# Reading a minibinder interface on glutamate racemase

The starting design is an 80-residue minibinder that lays its first strand and second helix against glutamate racemase from Pseudomonadota. Every structure and binding effect described here is computed, not measured.

Target sequence: MQSGFVGIFDSGVGGLAVYRAARKLLPHQAFVYVADSGFAPYGSRESAYIIRRVTEIADALVNNGAKALVVACNTATVTTVTALRAKYSLPIIGIEPAIKPAAAISRNGRIVVLTTRRTAESEAVAQLCVRYGTHVQIMLQPCPGLADQVEAGNIDGEEVKEMLRQYLAPAVSLANDVVVLGCTHFTFLADQIQNLAGPQVTIIEPSEAVARQLAHRLSSSKMISVNQAQAAEAFYTTAASPSAVGDIMSKLLGRRIEVLAANGLGLASIA

Starting binder sequence: MKKKSINITIPLFLRNGATFPLNFSKVKNLEEAEKTLEEDKKEFKKFKDKDDDDDDDDEDREFFLKILKRLYKKLKKFFE

The predicted pose of the binder on its target:
Amino acid sequence: MQSGFVGIFDSGVGGLAVYRAARKLLPHQAFVYVADSGFAPYGSRESAYIIRRVTEIADALVNNGAKALVVACNTATVTTVTALRAKYSLPIIGIEPAIKPAAAISRNGRIVVLTTRRTAESEAVAQLCVRYGTHVQIMLQPCPGLADQVEAGNIDGEEVKEMLRQYLAPAVSLANDVVVLGCTHFTFLADQIQNLAGPQVTIIEPSEAVARQLAHRLSSSKMISVNQAQAAEAFYTTAASPSAVGDIMSKLLGRRIEVLAANGLGLASIA
Amino acid sequence: MKKKSINITIPLFLRNGATFPLNFSKVKNLEEAEKTLEEDKKEFKKFKDKDDDDDDDDEDREFFLKILKRLYKKLKKFFE
């Protein structure tokens, strides 16, 4: 039993941005990360499918001793977090779209949200855009293929650079002064996005806010780990090749990690 | 009561490399939202009818219609 760990999960590797921020803020916490790479993408699936996948991952983490869950995926959060909170009593932290804080900090009233097609078509994003589109002008920029580049470990190649130039061009042309990263994968591209947008543009990405929310919820529940000798970590994937996913995750984290087959958590993997 | 307009743009980079700007600028009430929705539908149809690509058109059309449906649903609720 791995009592007292925080479970973080995403459809793939993008949630590592959240893991990285959480580890920095909570250096003594044990973490287990799950990439559901074998059953992604979620965007073409019905909500019932996504709810079933996320519930199976949550069950596996809770049965192995998770004391809190982080849904490190925008689509999974908006689809499932209410159902998860109805089923479980432990803290469940999701990713909130950062449109509200972006609208608050914009100086010229023009913001851009970089997102996936999956997230852009969601009811949650539509509601935020309508609610805050009276405060600022919102450019909602779907970036098809961009998250796939990060998922493949391609974060600094010419293909990614050209995609970023293309997707940011409308916002740069209109001098939008805030860029919201509406996908955890895009956090791994933040420096390139900053370079293209200019030093005067504020980039808002979700990982630090999610980490602060996690820390707050753990503190409120009196579950903050202190004075531990070493912080444990474990990484799992449902993909057919854990070592291939592990190479990508190691590149994104900038250090070697071992990624295990999810069946070690009692969660089915793709063969 | 509130006299502010809703301003949302969505530059759609389509799979064939073209860009279509879905635009809900300066929408102040439900009648303007409905007008804007119909204009965007007409402009998208004209844009896609100029293009002779069958397979990519189906996925782009489905995405376009889904985004419009979601935005209009929320616009209708907002202005009610």
């Amino acid at each position: 039993m791995q009592s007292g760990f925080v479970g973080i999960f995403d459809s793939g590797v993008g949630g590592l941005a959240v893991y990285r921020a959480a580890r920095k803020l909570l250096p003594h916490q044990a973490f287990v990360y799950v990439a559901d790479s074998g059953f992604a993408p979620y965007g073409s699936r019905e909500s019932a499918y996504i709810i079933r996948r996320v519930t199976e991952i949550a069950d596996a983490l809770v049965n192995n001793g998770a004391k809190a869950l982080v849904v490190a995926c925008n689509t999974a959060t908006v689809t499932t977090v209410t159902a998860l909170r109805a089923k479980y009593s432990l803290p469940i932290i999701g990713i909130e779209p950062a449109i509200k804080p972006a609208a608050a900090i914009s100086r010229n009233g023009r913001i851009v949200v970089l997102t996936t097609r999956r997230t852009a078509e969601s009811e949650a994003v539509a509601q935020l855009c309508v609610r805050y589109g009276t405060h600022v002008q919102i450019m909602l920029q779907p970036c098809p293929g961009l998250a796939d580049q990060v998922e493949a470990g391609n974060i600094d190649g010419e293909e990614v650079k050209e995609m970023l130039r293309q997707y940011l061009a409308p916002a740069v042309s209109l001098a939008n002064d805030v860029v919201v990263l509406g996908c955890t994968h895009f956090t791994f591209l933040a420096d390139q996005i900053q370079n293209l947008a200019g030093p005067q543009v504020t980039i808002i990405e979700p990982s630090e806010a999610v980490a602060r929310q996690l820390a707050h919820r753990l503190s409120s529940s009196k579950m903050i780990s202190v004075n531990q000798a070493q912080a444990a970590e474990a990484f799992y994937t449902t993909a057919a090749s854990p070592s291939a996913v592990g190479d990508i995750m190691s590149k994104l984290l900038g250090r070697r990690i071992e990624v295990l087959a999810a069946n070690g958590l009692g969660l089915a993997s793709i063969a | 009561m509130k006299k502010k307009s809703i301003n949302i743009t969505i530059p759609l980079f389509l799979r064939n490399g073209a860009t279509f700007p879905l635009n809900f600028s300066k929408v102040k009430n439900l009648e303007e939202a409905e007008k804007t929705l119909e204009e965007d539908k007409k402009e998208f149809k004209k844009f896609k009818d100029k293009d002779d690509d069958d397979d990519d058109d189906d996925e782009d059309r489905e995405f376009f219609l889904k985004i419009l449906k979601r935005l209009y649903k929320k616009l209708k609720k907002f202005f009610e």

The binder's first strand pairs with the target's strand through backbone hydrogen bonds to Ile138 and Leu140. Its second helix covers the target's helical surface from Arg117 to Val130, mixing nonpolar packing with salt bridges.

Each mutant is made from the running best and compared with it. Substituted residues always belong to the binder, and the partners they touch belong to the target.

## 1. Ser5→Glu + Ile10→Ser

Problem: Ser5, in a loop, grazes Gly133 and Thr134, while Ile10, in the first strand, packs against Leu140 and Pro142. What happens when one gains a charge and the other becomes small and polar?

Solution: Predicted binding is much weaker, and no reliable pose emerges. Losing isoleucine's nonpolar packing is a plausible cause, though the glutamate may contribute.

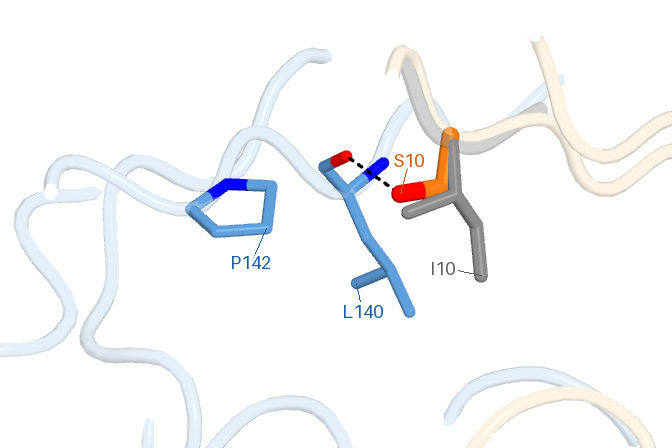
Ile10→Ser near Leu140 and Pro142, with the old side chain gray, the new one orange and target residues blue. In every panel, a dashed line is a polar contact in that particular model; the text follows the consensus of the predictions, so the two can differ.

## 2. Ile10→Tyr + Leu12→Val

Problem: Ile10 rests on Leu140 and Pro142, and Leu12 just brushes Pro142. How does the strand respond to a larger residue and a smaller one?

Solution: Computed binding goes down sharply, leaving no trustworthy pose. Tyrosine may be too bulky, but the valine's effect cannot be separated out.

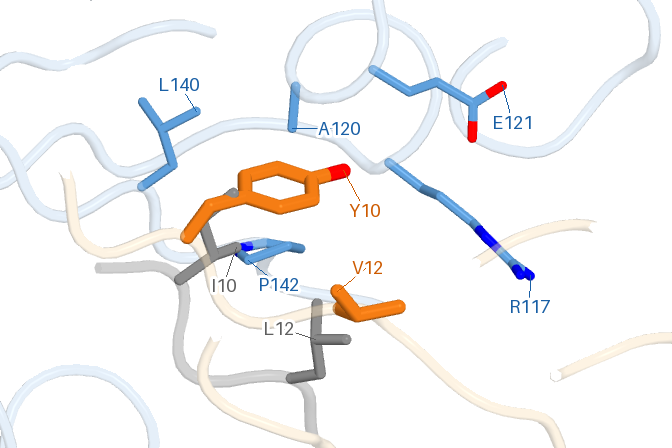
Ile10→Tyr + Leu12→Val, with the target's Arg117, Ala120, Glu121, Leu140 and Pro142.

## 3. Gly17→Tyr + Lys74→Gln

Problem: Gly17, in the second strand, hardly reaches Gln166. Helical Lys74 lies against Ala126, Gln127 and Val130 and forms a salt bridge with Glu123. What follows from adding a ring and removing a charge?

Solution: Predicted binding is weaker. Tyr17 reaches Pro170, and Gln74 keeps the packing except at Glu123, where the bridge also goes. The binder's Asn7 and Pro11 lose backbone hydrogen bonds, suggesting a disturbed first strand, for which either substitution could be responsible.

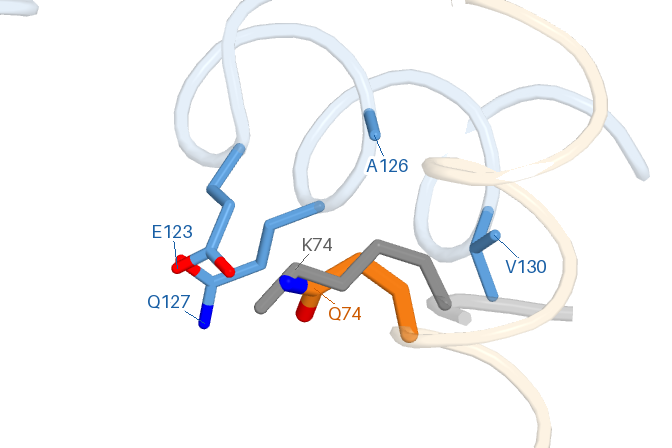
Lys74→Gln beside the target's Glu123, Ala126, Gln127 and Val130.

## 4. Ile10→Gln + Phe63→Leu

Problem: Ile10 contacts Leu140 and Pro142, and Phe63, in the second helix, sits against Arg117, Ala120, Glu121 and Pro142. What do glutamine and leucine do here?

Solution: The mutant is predicted to bind far more weakly and cannot be placed with confidence. Both substitutions remove nonpolar surface around Pro142, so either or both may be at fault.

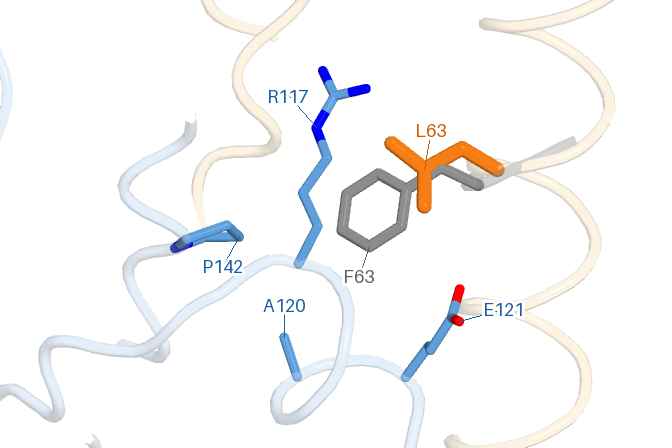
Phe63→Leu overlaid on the earlier design's pose, with the target's Arg117, Ala120, Glu121 and Pro142.

## 5. Pro21→Asp

Problem: Pro21, in the second strand, has no lasting contact with the target. What does aspartate change?

Solution: Computed binding goes up, and this mutant becomes the running best. Asp21 has no stable partner either, so contacts do not explain the gain. Replacing proline restores a backbone NH, which may help the binder's own strand form.

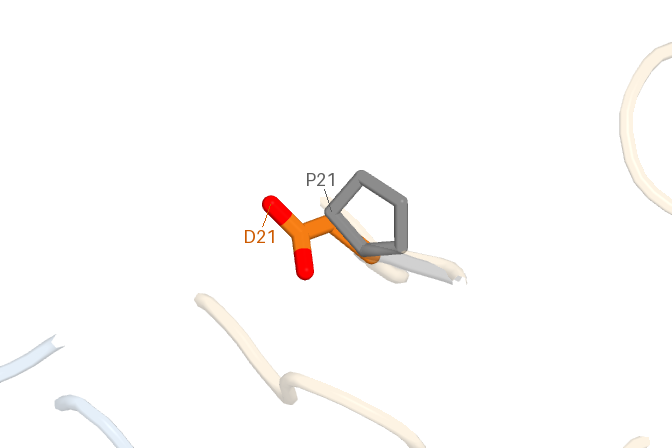
Pro21→Asp, with no target residue close enough to draw.

## 6. Pro11→Thr + Lys74→Val

Problem: Pro11, in the first strand, touches Met139, Gln141 and Pro170, with a backbone hydrogen bond to Gln141. Lys74 bridges to Glu123 and lies along Ala126, Gln127 and Val130. How do two β-branched residues fare?

Solution: Predicted binding is stronger, and both join the running best. Thr11 bonds backbone to backbone with Ile138 and Leu140, as the binder's Thr9 did originally, so the strand appears to have slid. It also hydrogen-bonds to Gln137 and packs on Met139. Val74 keeps Ala126, Gln127 and Val130 without the salt bridge.

Threonine supplies the backbone NH that proline lacks, and valine suits a largely nonpolar patch, but the credit cannot be divided.

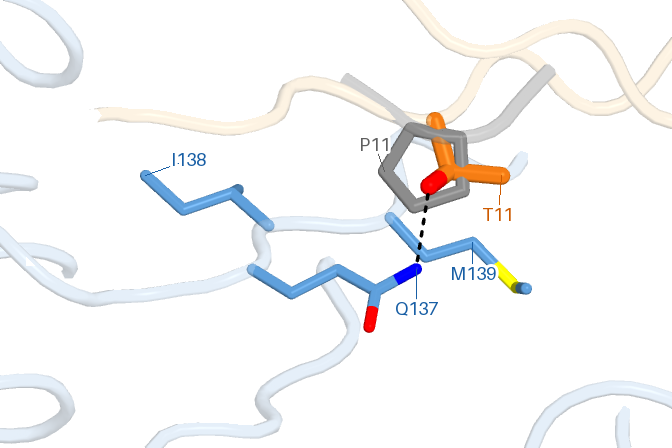
Pro11→Thr with the target's Gln137, Ile138 and Met139, the old binder overlaid on the new pose.

## 7. Leu12→Gln

Problem: Leu12 now makes only glancing contact with Leu140. What does a polar side chain do here?

Solution: Computed binding falls steeply. Gln12 merely grazes Arg117, while the binder's Asn7 regains its original bonds to Gly133 and Ile138, and Ile8 leaves Gly133 and Thr134. The strand seems to slip back, so leucine may help hold it in place, perhaps by packing within the binder.

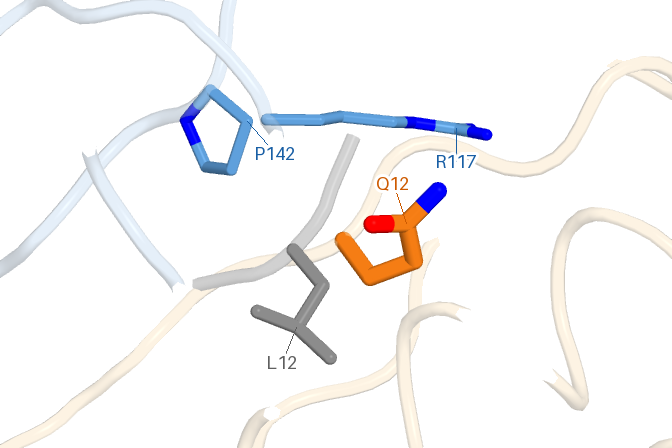
Leu12→Gln near the target's Arg117 and Pro142, the old binder overlaid on the new pose.

## 8. Ile6→Val + Glu59→Asp

Problem: Ile6, in the first strand, skims Val130, and helical Glu59 skims Arg117. What comes of shortening both?

Solution: Predicted binding is essentially unchanged, and the running best stays. Asp59 gains a salt bridge and a backbone hydrogen bond with Arg117, Val6 remains marginal, and the binder's Ile8 loses Thr134. The changes may offset each other, or an exposed bridge may simply add little.

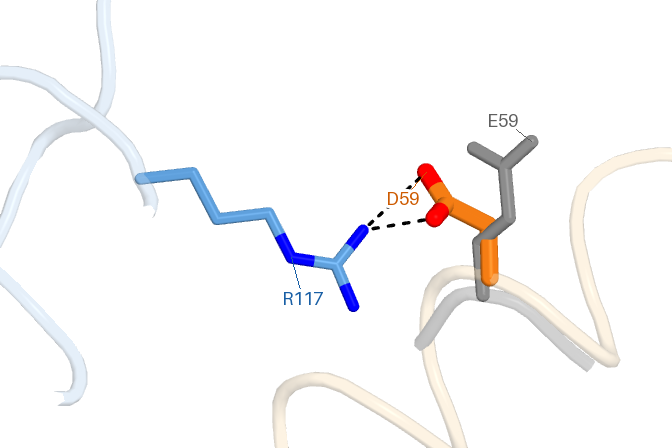
Glu59→Asp beside the target's Arg117.

## 9. Ile10→Val

Problem: In the running best, Ile10 packs against Cys129 and Leu140. What is the effect of one carbon fewer?

Solution: Predicted binding is far weaker. Val10 keeps Leu140 but loses Cys129, and the binder's Asn7 returns to Gly133 and Gln137. This lone substitution suggests that isoleucine's full reach helps fix the strand's alignment.

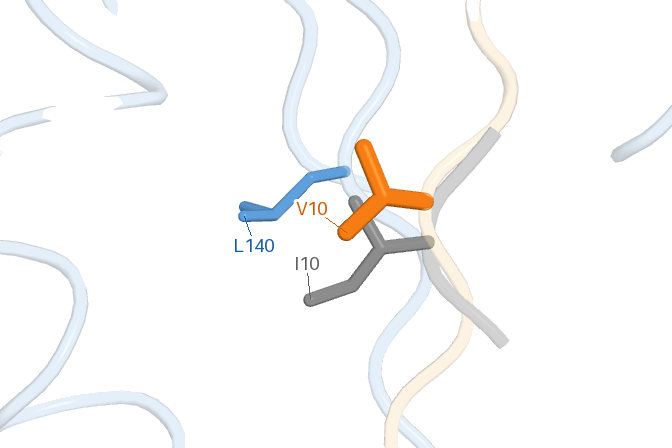
Ile10→Val beside the target's Leu140, the old binder overlaid on the new pose.

## 10. Leu75→Asn

Problem: Leu75, in the second helix, leans on Val130. How does an amide of similar size compare?

Solution: Computed binding goes down a long way. Asn75 scarcely meets Val130, and the binder's Thr11 and Phe13 lose hydrogen bonds to Gln137 and Leu140. Asparagine is polar and a poor helix former, which probably loosens the packing.

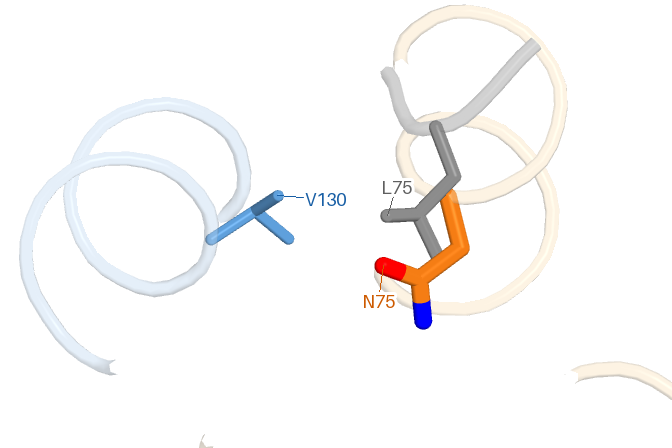
Leu75→Asn beside the target's Val130.

## 11. Ile10→Tyr + Leu12→Tyr

Problem: Ile10 contacts Cys129 and Leu140, and Leu12 lightly touches Leu140. What do two aromatic rings do to the strand?

Solution: The prediction is for much weaker binding. Tyr10 loses Cys129 but packs on Leu140 and Ala120, hydrogen-bonding to the latter's backbone, while Tyr12 finds no consistent partner. The binder's Thr9 pairs with Leu140 again, suggesting that one or both rings displace the strand.

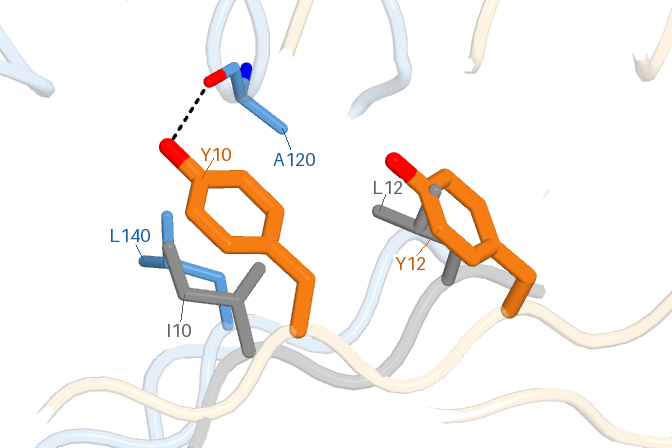
Ile10→Tyr + Leu12→Tyr with the target's Ala120 and Leu140, the old binder overlaid on the new pose.

## 12. Asn7→Ser + Ile67→Met

Problem: Asn7, in the first strand, now packs and hydrogen-bonds with His135, and helical Ile67 touches Glu121. What changes with serine and methionine?

Solution: Computed binding holds about level, so neither is kept. Ser7 retains only the backbone bond to His135, and Met67 adds contact with Leu140. Both positions may be tolerant, or a loss and a gain may cancel.

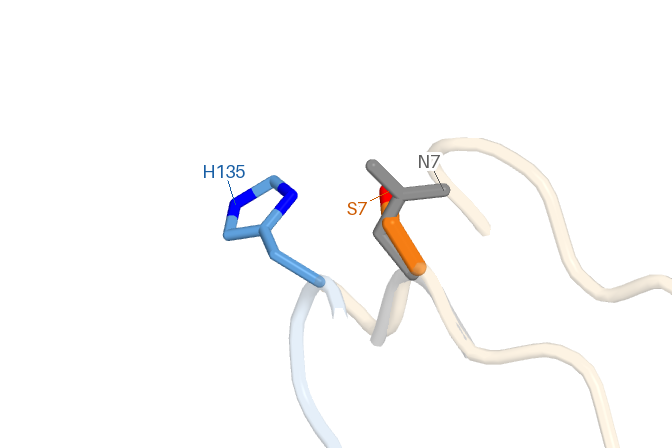
Asn7→Ser beside the target's His135.

## 13. Leu71→Ser

Problem: Leu71, in the second helix, covers Ala126. How does a small hydroxyl side chain serve here?

Solution: Predicted binding weakens greatly. Ser71 only brushes Ala126 and Val130, and the binder's Phe78 loses Val130. Serine probably leaves a gap where leucine sealed the helices together.

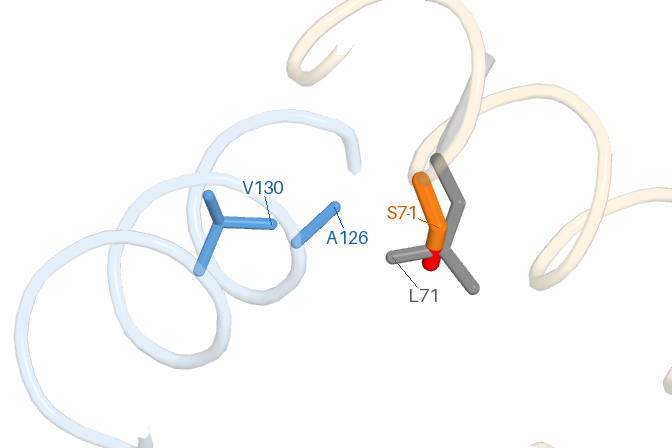
Leu71→Ser near the target's Ala126 and Val130.

## 14. Ile8→Leu + Arg70→Ala

Problem: Ile8, in the first strand, touches Val130, Gly133 and Thr134. Helical Arg70 hydrogen-bonds to the backbone of Glu121 and lies against Ser122 and Glu123. What results from reshaping one and trimming the other?

Solution: Computed binding goes up, giving a new running best. Leu8 trades Thr134 for Cys129, and Ala70 touches only Glu123. Leucine may fit the nonpolar patch more closely, or alanine may steady the helix; neither is tested alone.

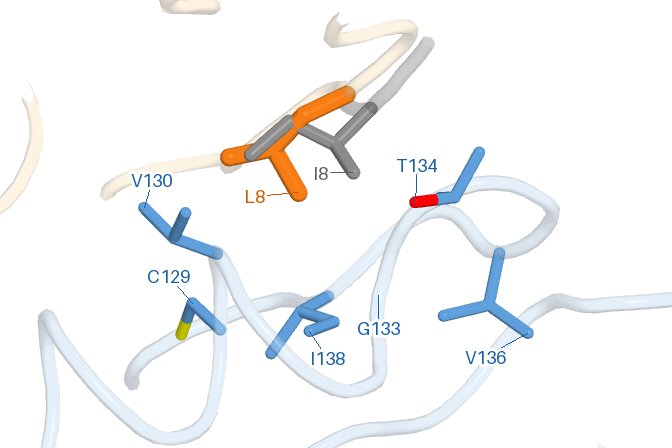
Ile8→Leu among the target's Cys129, Val130, Gly133, Thr134, Val136 and Ile138.

## 15. Phe13→Ala + Phe78→Tyr

Problem: Phe13, in the first strand, packs on Gln141 and Pro170 and pairs its backbone with Leu140. Helical Phe78 touches Val130. What happens when one loses its ring and the other gains a hydroxyl?

Solution: Predicted binding is stronger, and the pair is carried forward. Ala13 keeps the backbone bond and Gln141, exchanging Pro170 for Met139. Tyr78 has no steady partner, and the binder's Lys66 loses its bridge to Glu121. The contacts offer no clear explanation, though alanine may let the strands sit more comfortably.

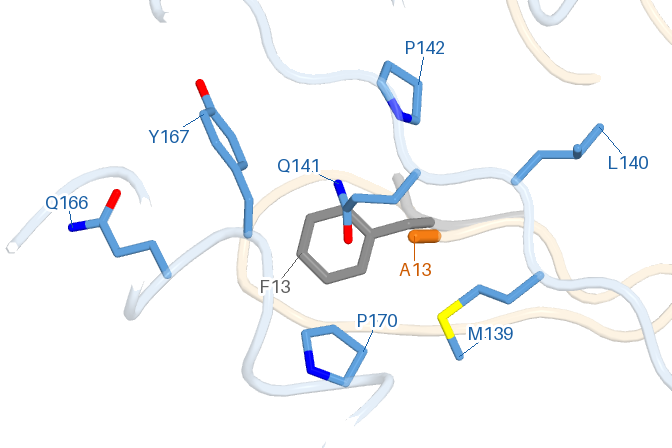
Phe13→Ala with the target's Met139, Leu140, Gln141, Pro142, Gln166, Tyr167 and Pro170.

## 16. Asp21→Thr

Problem: Asp21 now lies just within reach of Gln137. What does a neutral threonine do?

Solution: Computed binding barely moves, and aspartate stays. Thr21 makes no persistent contact, which suggests that the earlier gain here came from removing proline rather than adding charge.

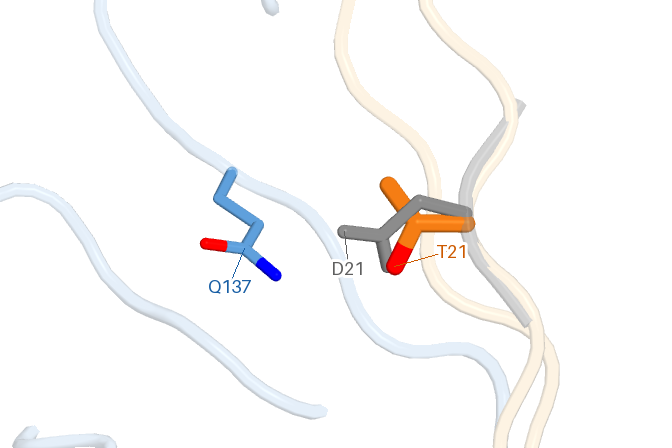
Asp21→Thr near the target's Gln137.

## What the predictions favor

The best design overall is mutant 15, carrying Ile8→Leu + Pro11→Thr + Phe13→Ala + Pro21→Asp + Arg70→Ala + Lys74→Val + Phe78→Tyr. Its modelled interface is confident, and its predicted binding is far stronger than the starting design's.

Final binder sequence: MKKKSINLTITLALRNGATFDLNFSKVKNLEEAEKTLEEDKKEFKKFKDKDDDDDDDDEDREFFLKILKALYKVLKKYFE

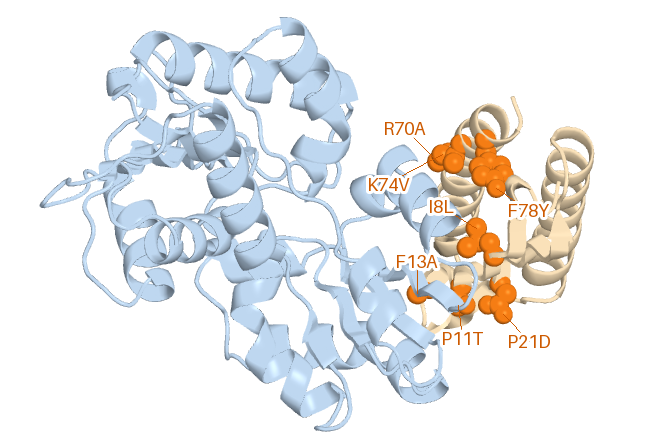
The final complex, with the target pale blue, the binder pale orange and side chains that differ from the start as orange spheres.

The predictions favor a proline-free binder strand whose positions 9, 11 and 13 pair with the backbone of the target's Ile138 and Leu140. Aliphatic side chains appear to hold it there: leucine at 8 against Cys129 and Val130, isoleucine at 10 against Cys129 and Leu140, and leucine at 12 despite its slight contact.

On the binder's helix, they favor leucines at 71 and 75 over the target's Ala126 and Val130, with valine fitting at 74. Phe63 keeps broad contact with the target's Arg117, Ala120, Glu121 and Pro142, though its contribution is never isolated. Salt bridges seem secondary, since predicted binding improves in mutants that lose them.

The changes to avoid are polar side chains at binder positions 12, 71 and 75, proline at 21, and replacing Ile10, where even valine sharply lowers predicted binding.